Side-chain swaps in a minibinder for the phosphatase PrpC

The target was the serine/threonine protein phosphatase PrpC from Desulfosalsimonas propionicica.

Target sequence: MMIGPRHRQEDCIVDGQCLFQADLLSRRHSFSTDTLLLAVCDGMGGHQGGAEASQFTCRQIESHNWTNDISRQAVHDALNTIQARAEKDLPLHCGTTIAGLLCDGMTAIVFNAGDSRVYRFHSDFIEYVSHDHSLVQDLVDQKMVNAEKAATHPYKHLIEFGIGPVFAQVWPQRNIYTDVHPVNGSATYLICSDGLTDIFPDSQIHEILGPEPVKNGARLANAARRKGLTDNTSFIIARLEE

Starting binder sequence: MEKFKYKIDVEQYFDKELKKQIYVLNFKIFRIGEKIPIQVRTFTAKNSEIIIKIKKKIQKFLEKNKEKYEELN

Modelled complex:
């Protein structure tokens, strides 16, 4: 978690135990085979609204009881409830993205609302396993723009869905993205805010990461700093093992 | 049983910073009549043979589930 050139950290993360919203953070943890929730939230809105929205969402996610409920429907129900609470308790012009992973050592549920992302890593390729709720992603889906041109599009930061009062009118028309992944021995995921994906395409992220999971956090953070941070930049690298 | 449409696209481009050719496979699943996919997986590799292997695995999956999935034209 790195603030970058911004005055305020509006990213917030959940690392399976705690939420974090800090100007600089680097942590490494190992958990045994319990239900695990990992999330990155990228807050938006003026006058501290973005930081408040991302923190609120992380608190709701952290406090939710995920035990013995590893399903798409559990994620949808939880995020619908959190949206309803956000509409009551947050300022009208704020919101946040969320991207995350809910897992129990056998199954992982990938989820997102907004343009924060989840990737799965393989030795020979990288898999983009979330799906951005953005104008440019809709254009890519309809084949009006290719993925390379989408990364430099003038409207690449126009988010069409997320958590918060700013998204209240679009919630009936949009769905939380979810995907079900069997772990199959082991799996490695990257969960990140757009501060990372704005400076690196998928191929370059794959090039930076190596075979040693414990070194990948530092490799990615160092590469991002050398490239030049342009925004709040947060990520989680998670290795799941059966 | 709900039926779906699918699309597989393969793209390539040159990454100037890596000085390498990049190959991308998109696998998309749609509800019938919808333009926005409900599921997307995008695979990126530096070797076209890796993308060919991934495509073959996806095609085997689709053949095993051909009652559920139909190609989008």
């Amino acid at each position: 978690m790195m603030i970058g050139p911004r005055h305020r950290q509006e990213d917030c993360i959940v690392d399976g135990q705690c939420l974090f919203q800090a100007d600089l953070l680097s942590r490494r943890h190992s958990f045994s085979t319990d239900t695990l929730l990992l999330a990155v939230c990228d807050g938006m809105g003026g006058h501290q609204g973005g930081a408040e929205a991302s923190q609120f969402t992380c608190r709701q996610i952290e406090s939710h009881n995920w035990t013995n409920d590893i399903s798409r429907q559990a994620v949808h129900d939880a995020l619908n409830t959190i949206q309803a609470r956000a509409e009551k308790d947050l300022p009208l012009h704020c919101g946040t993205t969320i991207a995350g992973l809910l897992c129990d050592g056998m199954t992982a549920i990938v989820f997102n609302a907004g343009d924060s992302r989840v990737y799965r890593f393989h030795s020979d390729f990288i898999e983009y396993v979330s799906h951005d709720h953005s104008l440019v992603q809709d254009l890519v889906d309809q084949k009006m723009v290719n993925a390379e041109k989408a990364a430099t599009h003038p409207y690449k930061h126009l988010i069409e869905f997320g958590i918060g009062p700013v998204f209240a009118q679009v919630w009936p028309q949009r769905n939380i993205y979810t995907d079900v992944h069997p772990v199959n021995g082991s799996a490695t995921y990257l969960i990140c805010s757009d501060g990372l994906t704005d400076i690196f395409p998928d191929s370059q992220i794959h090039e930076i990461l190596g075979p040693e999971p414990v070194k990948n956090g530092a490799r990615l953070a160092n590469a991002a700093r050398r490239k030049g941070l342009t925004d709040n930049t947060s990520f989680i690298i998670a290795r799941l093992e059966e | 049983m709900e039926k779906f449409k699918y699309k597989i696209d393969v793209e390539q481009y040159f990454d100037k910073e890596l000085k390498k050719q990049i190959y991308v496979l998109n696998f998309k699943i749609f509800r019938i009549g919808e333009k926005i996919p409900i599921q997307v997986r995008t695979f990126t590799a530096k070797n076209s043979e890796i993308i060919i292997k991934i495509k073959k695995k996806i095609q085997k999956f689709l053949e095993k589930n051909k009652e559920k999935y139909e190609e989008l034209n």

All structures and binding changes described here were predicted by computation, not observed in an experiment.

The first candidate swapped the binder's phenylalanine 43 to tryptophan, and it was predicted to be a weaker binder than the starting design, which served as the reference. Phe43 sat on the binder's third strand and rested against Phe125 and Glu127 of the target. These neighbours point the same way, since side chains alternate between the faces of a strand. Tryptophan touched the same residues, and elsewhere the binder's Tyr13 gained a hydrogen bond to the target's Ser203. The contacts alone did not explain the decline, though the larger ring system may have been harder to accommodate.

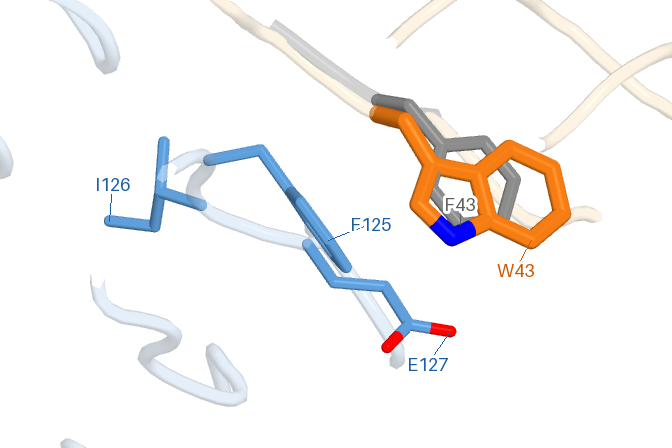
Phenylalanine 43 to tryptophan near the target's Phe125, Ile126 and Glu127, with the old side chain in gray, the new one in orange and target residues in blue. These views use one predicted model apiece and draw its polar contacts as dashes; the description keeps to bonds found in a majority of the models.

With phenylalanine 43 swapped to glutamate, the binder was expected to grip the target far more loosely than the reference did. The variant could not be placed on the target with any confidence, so the explanation had to come from the old contacts. Glutamate would take a nonpolar partner away from the target's Phe125 and bring a negative charge close to its Glu127. Both effects probably counted against it.

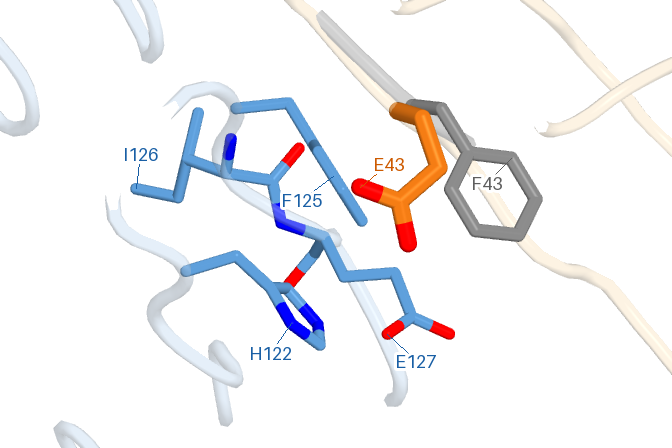
Phenylalanine 43 to glutamate, laid onto the earlier design's pose, with the target's His122, Phe125, Ile126 and Glu127.

The predicted consequence of swapping arginine 41 to serine was greatly weakened binding. Arg41, on the same face of the binder's third strand, had formed salt bridges with the target's Glu127 and Asp179 and a hydrogen bond to the backbone of its Val180. Serine only grazed the target's Glu127, Tyr128 and Asp179. Arginine's long, positively charged side chain can link acidic groups on separate strands, and serine has neither the reach nor the charge, which likely accounted for the loss.

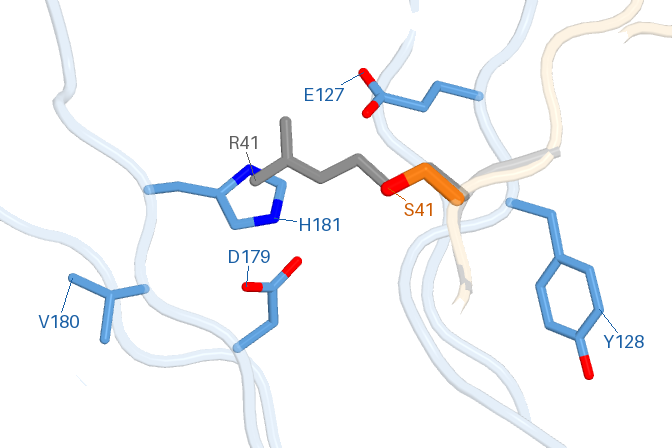
Arginine 41 to serine, with the target's Glu127, Tyr128, Asp179, Val180 and His181.

Swapping aspartate 15 to proline had a strongly unfavorable computed effect on binding. Asp15, on the binder's first strand, had hydrogen-bonded to Ser203 and Gln204 in a target helix, whereas proline made no lasting contact. The adjoining binder loop suffered too: Glu17 lost touch with the target's Gln204 and Lys227, and Leu18 with its Glu207. Proline has no polar side chain and restricts the backbone, so it may have both removed an anchor and shifted the loop.

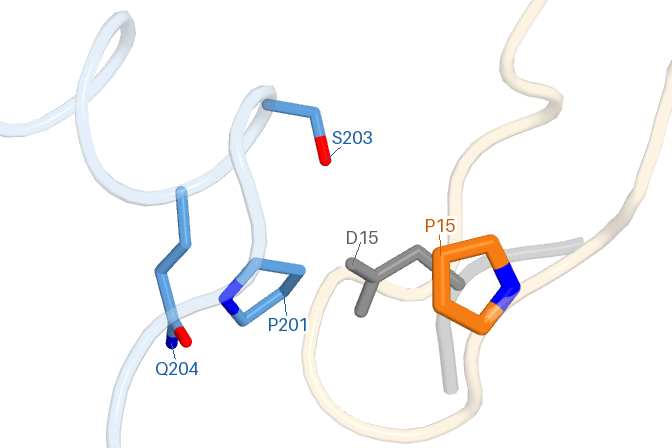
Aspartate 15 to proline, with the target's Pro201, Ser203 and Gln204.

The threonine 44 to leucine candidate was predicted to be a much weaker binder than the reference. Thr44, on the binder's third strand, had made a backbone-to-backbone hydrogen bond with the target's Ile126, the kind that joins strands into a sheet. It also nestled against the target's Ile126, Asp202 and Ser203. The leucine variant yielded no reliable arrangement of the complex. A plausible reading was that this partly polar spot suited a compact side chain, and that the longer, wholly nonpolar leucine hindered the pairing of the strands.

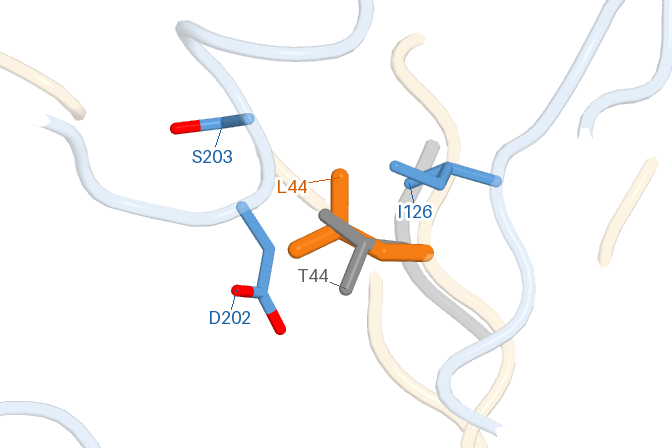
Threonine 44 to leucine, with the target's Ile126, Asp202 and Ser203.

Once lysine 7 was swapped to arginine, the binder was expected to hold the target more tightly than the reference did. Lys7, on the binder's first strand, had lain against the target's Lys143, putting like charges close together. Arginine still touched Lys143, but it also hydrogen-bonded to the backbone of the target's Asp141. Elsewhere, the binder's Pro37 came into contact with the target's His131. The swap kept the positive charge, so the gain more likely came from arginine's longer reach and its hydrogen-bonding guanidinium group. This candidate became the reference, and Arg7 was carried forward.

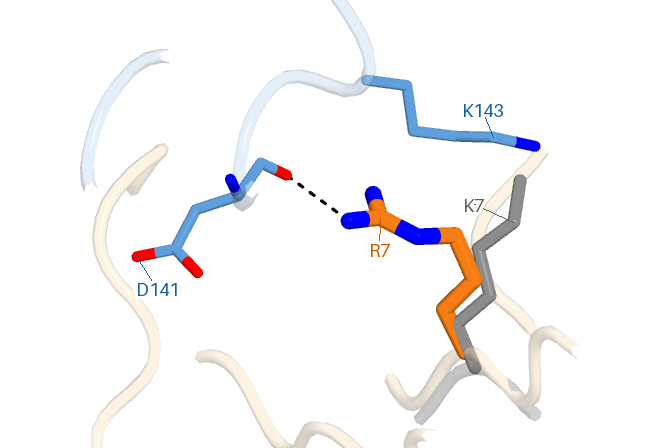
Lysine 7 to arginine, with the target's Asp141 and Lys143.

Swapping phenylalanine 43 to isoleucine left predicted binding essentially preserved. Isoleucine lay against the target's Phe125 and Glu127, as phenylalanine had, and the binder's Ile36 picked up a contact with the target's Arg174. Taken with the tryptophan and glutamate candidates, this suggested that position 43 needed a nonpolar side chain of moderate size, which did not have to be aromatic. With no clear gain, the reference kept Phe43.

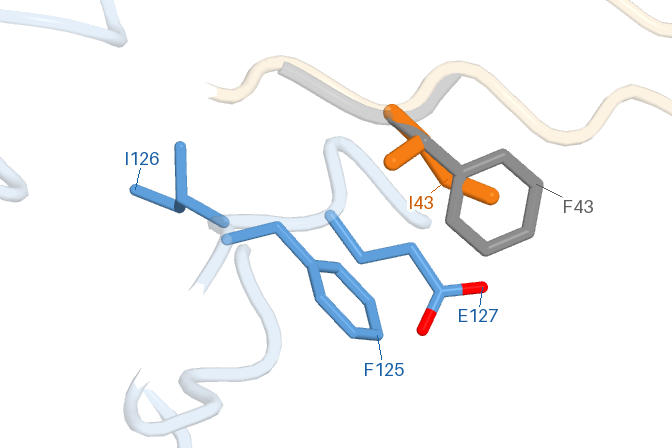
Phenylalanine 43 to isoleucine, with the target's Phe125, Ile126 and Glu127.

The modelled effect of swapping isoleucine 54 to aspartate was highly unfavorable to binding. Ile54 belonged to the binder's helix and leaned on the target's Phe125, as did the binder's Phe43 and Ile50. No trustworthy bound structure emerged for the variant. Putting a charge into such a nonpolar cluster is usually costly, because the charged group must give up water without finding a partner. Aspartate may also have unsettled the helix, and this candidate could not separate the two explanations.

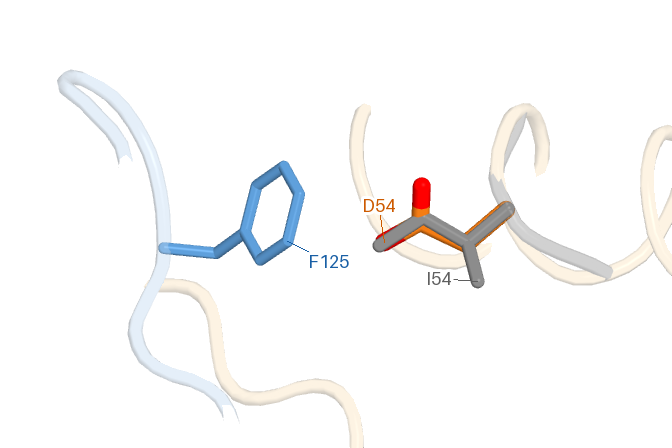
Isoleucine 54 to aspartate, laid onto the earlier design's pose, with the target's Phe125.

The glutamate 17 to aspartate candidate was predicted to bind much as the reference did. Glu17, in the loop after the binder's first strand, had touched the target's Gln204 and formed a salt bridge with its Lys227. Aspartate, shorter but equally negative, kept the salt bridge and hydrogen-bonded to Gln204. The loop apparently accommodated either length, and the swap was not carried forward.

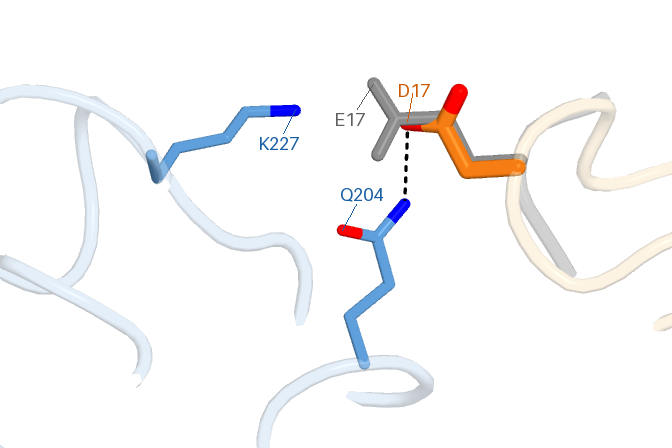
Glutamate 17 to aspartate, with the target's Gln204 and Lys227.

With alanine 45 swapped to leucine, the binder's computed grip on the target was looser than that of the reference. Ala45, on the binder's third strand, had only brushed the target's Asp124 and Phe125, while leucine pressed against Phe125. More nonpolar contact with an aromatic ring often helps, so the contacts did not account for this result. The extra bulk may have crowded the binder residues already gathered around that ring.

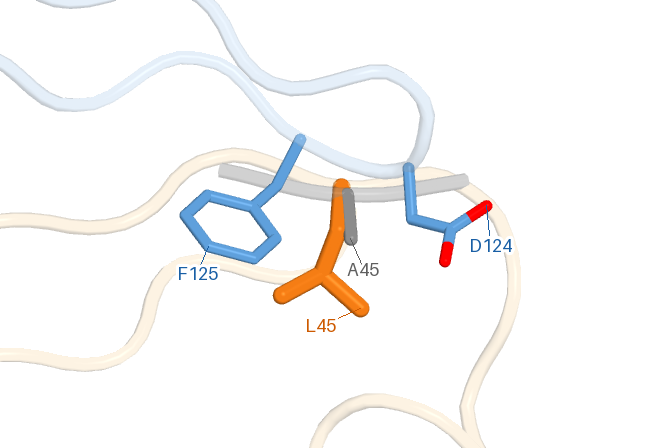
Alanine 45 to leucine, with the target's Asp124 and Phe125.

The expected consequence of swapping threonine 42 to tyrosine was weakened binding. Thr42, in the middle of the binder's third strand, had paired its backbone with that of the target's Tyr128 and also rested against that residue. Tyrosine kept these interactions and added a hydrogen bond to the target's Gln137, so no lost contact explained the decline. Perhaps the cost of fitting a large ring beside the paired strands outweighed the new bond.

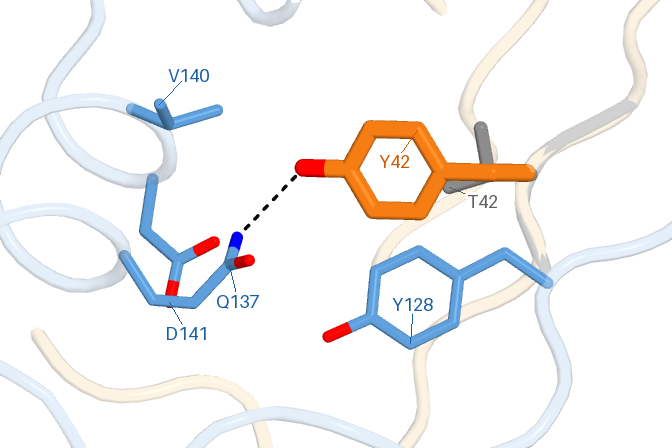
Threonine 42 to tyrosine, with the target's Tyr128, Gln137, Val140 and Asp141.

Swapping valine 40 to isoleucine was computed to be very unfavorable for binding. Val40, also on the binder's third strand, had sat against the target's His131 and hydrogen-bonded through its backbone to the target's Tyr177. Isoleucine retained both interactions and added close contact with Tyr177. Nothing in these contacts accounted for so large a penalty from one extra carbon, but it would fit a site with no room to spare.

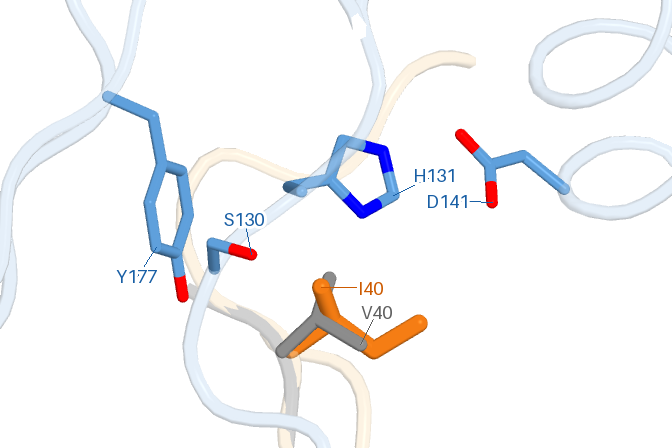
Valine 40 to isoleucine, with the target's Ser130, His131, Asp141 and Tyr177.

The arginine 41 to serine swap was then made in the binder carrying Arg7, and this candidate was predicted to bind far more weakly than the reference. Arg41 had still been forming salt bridges with the target's Glu127 and Asp179, and with serine in its place the complex could not be modelled with confidence. The similar penalty in both backgrounds supported the idea that this charge pairing was central to the interface.

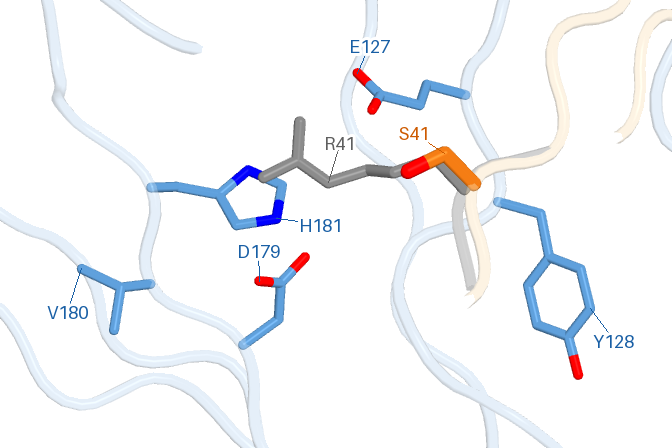
Arginine 41 to serine in the binder carrying Arg7, with the target's Glu127, Tyr128, Asp179, Val180 and His181.

After alanine 45 was swapped to valine, the binder was expected to hold the target less tightly than the reference did. Valine turned alanine's glancing contact with the target's Asp124 and Phe125 into firmer contact with Phe125, much as leucine had. It is smaller than leucine and generally well suited to strands, yet it also fell short. The contacts again gave no cause, but the two results together suggested that this position preferred a very small side chain.

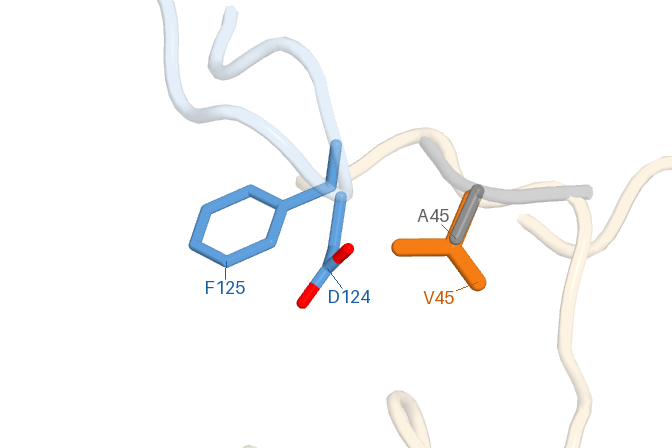
Alanine 45 to valine, with the target's Asp124 and Phe125.

The predicted consequence of swapping valine 40 to alanine was strengthened binding. Like valine, alanine touched the target's His131 and kept the backbone hydrogen bond to its Tyr177, so the gain did not come from a new partner at this position. Size offered a likelier explanation, since isoleucine, valine and alanine fared progressively better as the side chain shrank. A lone methyl group may have let the strand settle more comfortably against the target. This candidate became the reference, carrying both Arg7 and Ala40.

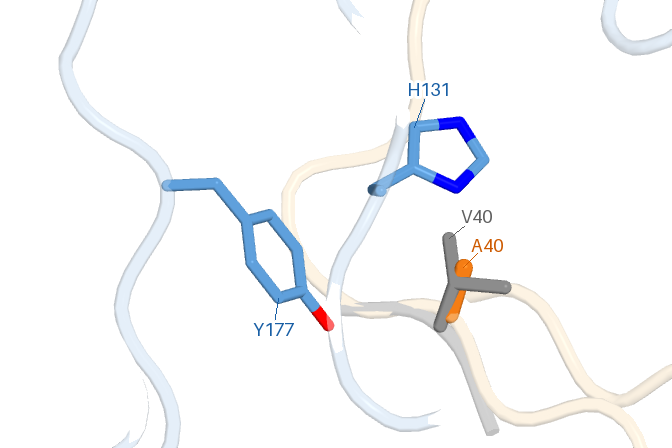
Valine 40 to alanine, with the target's His131 and Tyr177.

Swapping isoleucine 38 to glutamine had no appreciable modelled effect on binding. Ile38, near the start of the binder's third strand, had only skimmed the target's Tyr177, and glutamine did the same. A position so marginal to the interface could apparently be either nonpolar or polar. The reference kept Ile38.

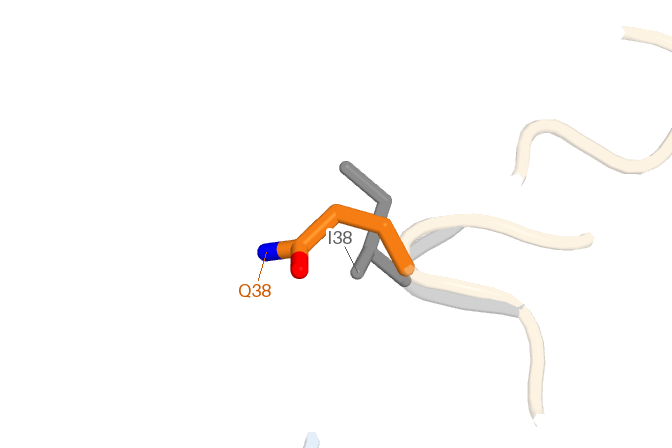
Isoleucine 38 to glutamine, with no target residue close enough to be drawn.

The glutamate 17 to glutamine candidate was predicted to be about equal to the reference in binding. Glutamine, similar in shape but uncharged, kept the contact with the target's Gln204 and lost the salt bridge with its Lys227. That bridge therefore seemed to contribute little, as is common for charge pairs exposed to water. The swap was not kept.

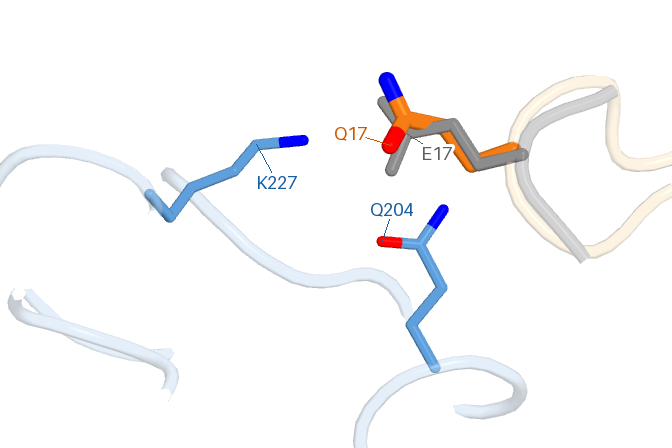
Glutamate 17 to glutamine, with the target's Gln204 and Lys227.

The best design overall combined lysine 7 to arginine with valine 40 to alanine. It was predicted to bind far better than the starting design, and its interface was modelled with confidence.

Final binder sequence: MEKFKYRIDVEQYFDKELKKQIYVLNFKIFRIGEKIPIQARTFTAKNSEIIIKIKKKIQKFLEKNKEKYEELN

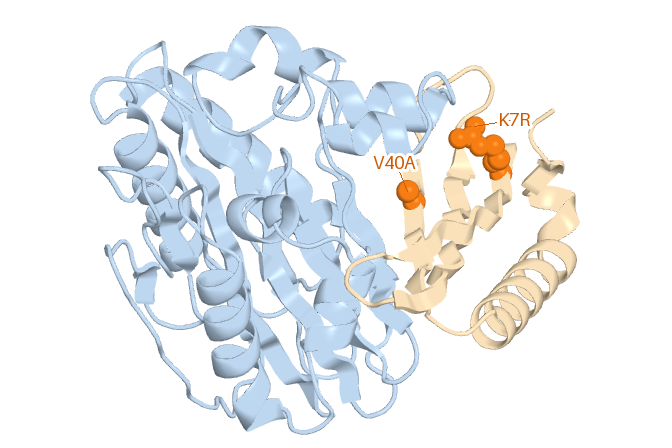
The whole final complex, with the target in pale blue, the binder in pale orange and the side chains changed from the start, Arg7 and Ala40, as orange spheres.

For this target, the predictions favored a binder strand paired through its backbone with the target's Ile126 and Tyr128 and bonded to its Tyr177. Along that strand, they favored compact side chains: alanine at binder positions 40 and 45, and threonine at 42 and 44. Every larger replacement at these positions lowered predicted binding, even when it added a contact.

Between those compact residues, the predictions favored arginine at binder position 41 to engage the target's Glu127 and Asp179, and phenylalanine or isoleucine at 43 to cover its Phe125, supported by a nonpolar residue at 54. Away from the strand, they favored aspartate at binder position 15 for the target's Ser203 and Gln204, and arginine at 7 to reach the backbone of its Asp141. Binder positions 17 and 38 tolerated the swaps tried. The changes to avoid were added bulk along the paired strand, negative charge beside the target's Phe125, loss of the binder's Arg41, and proline at binder position 15.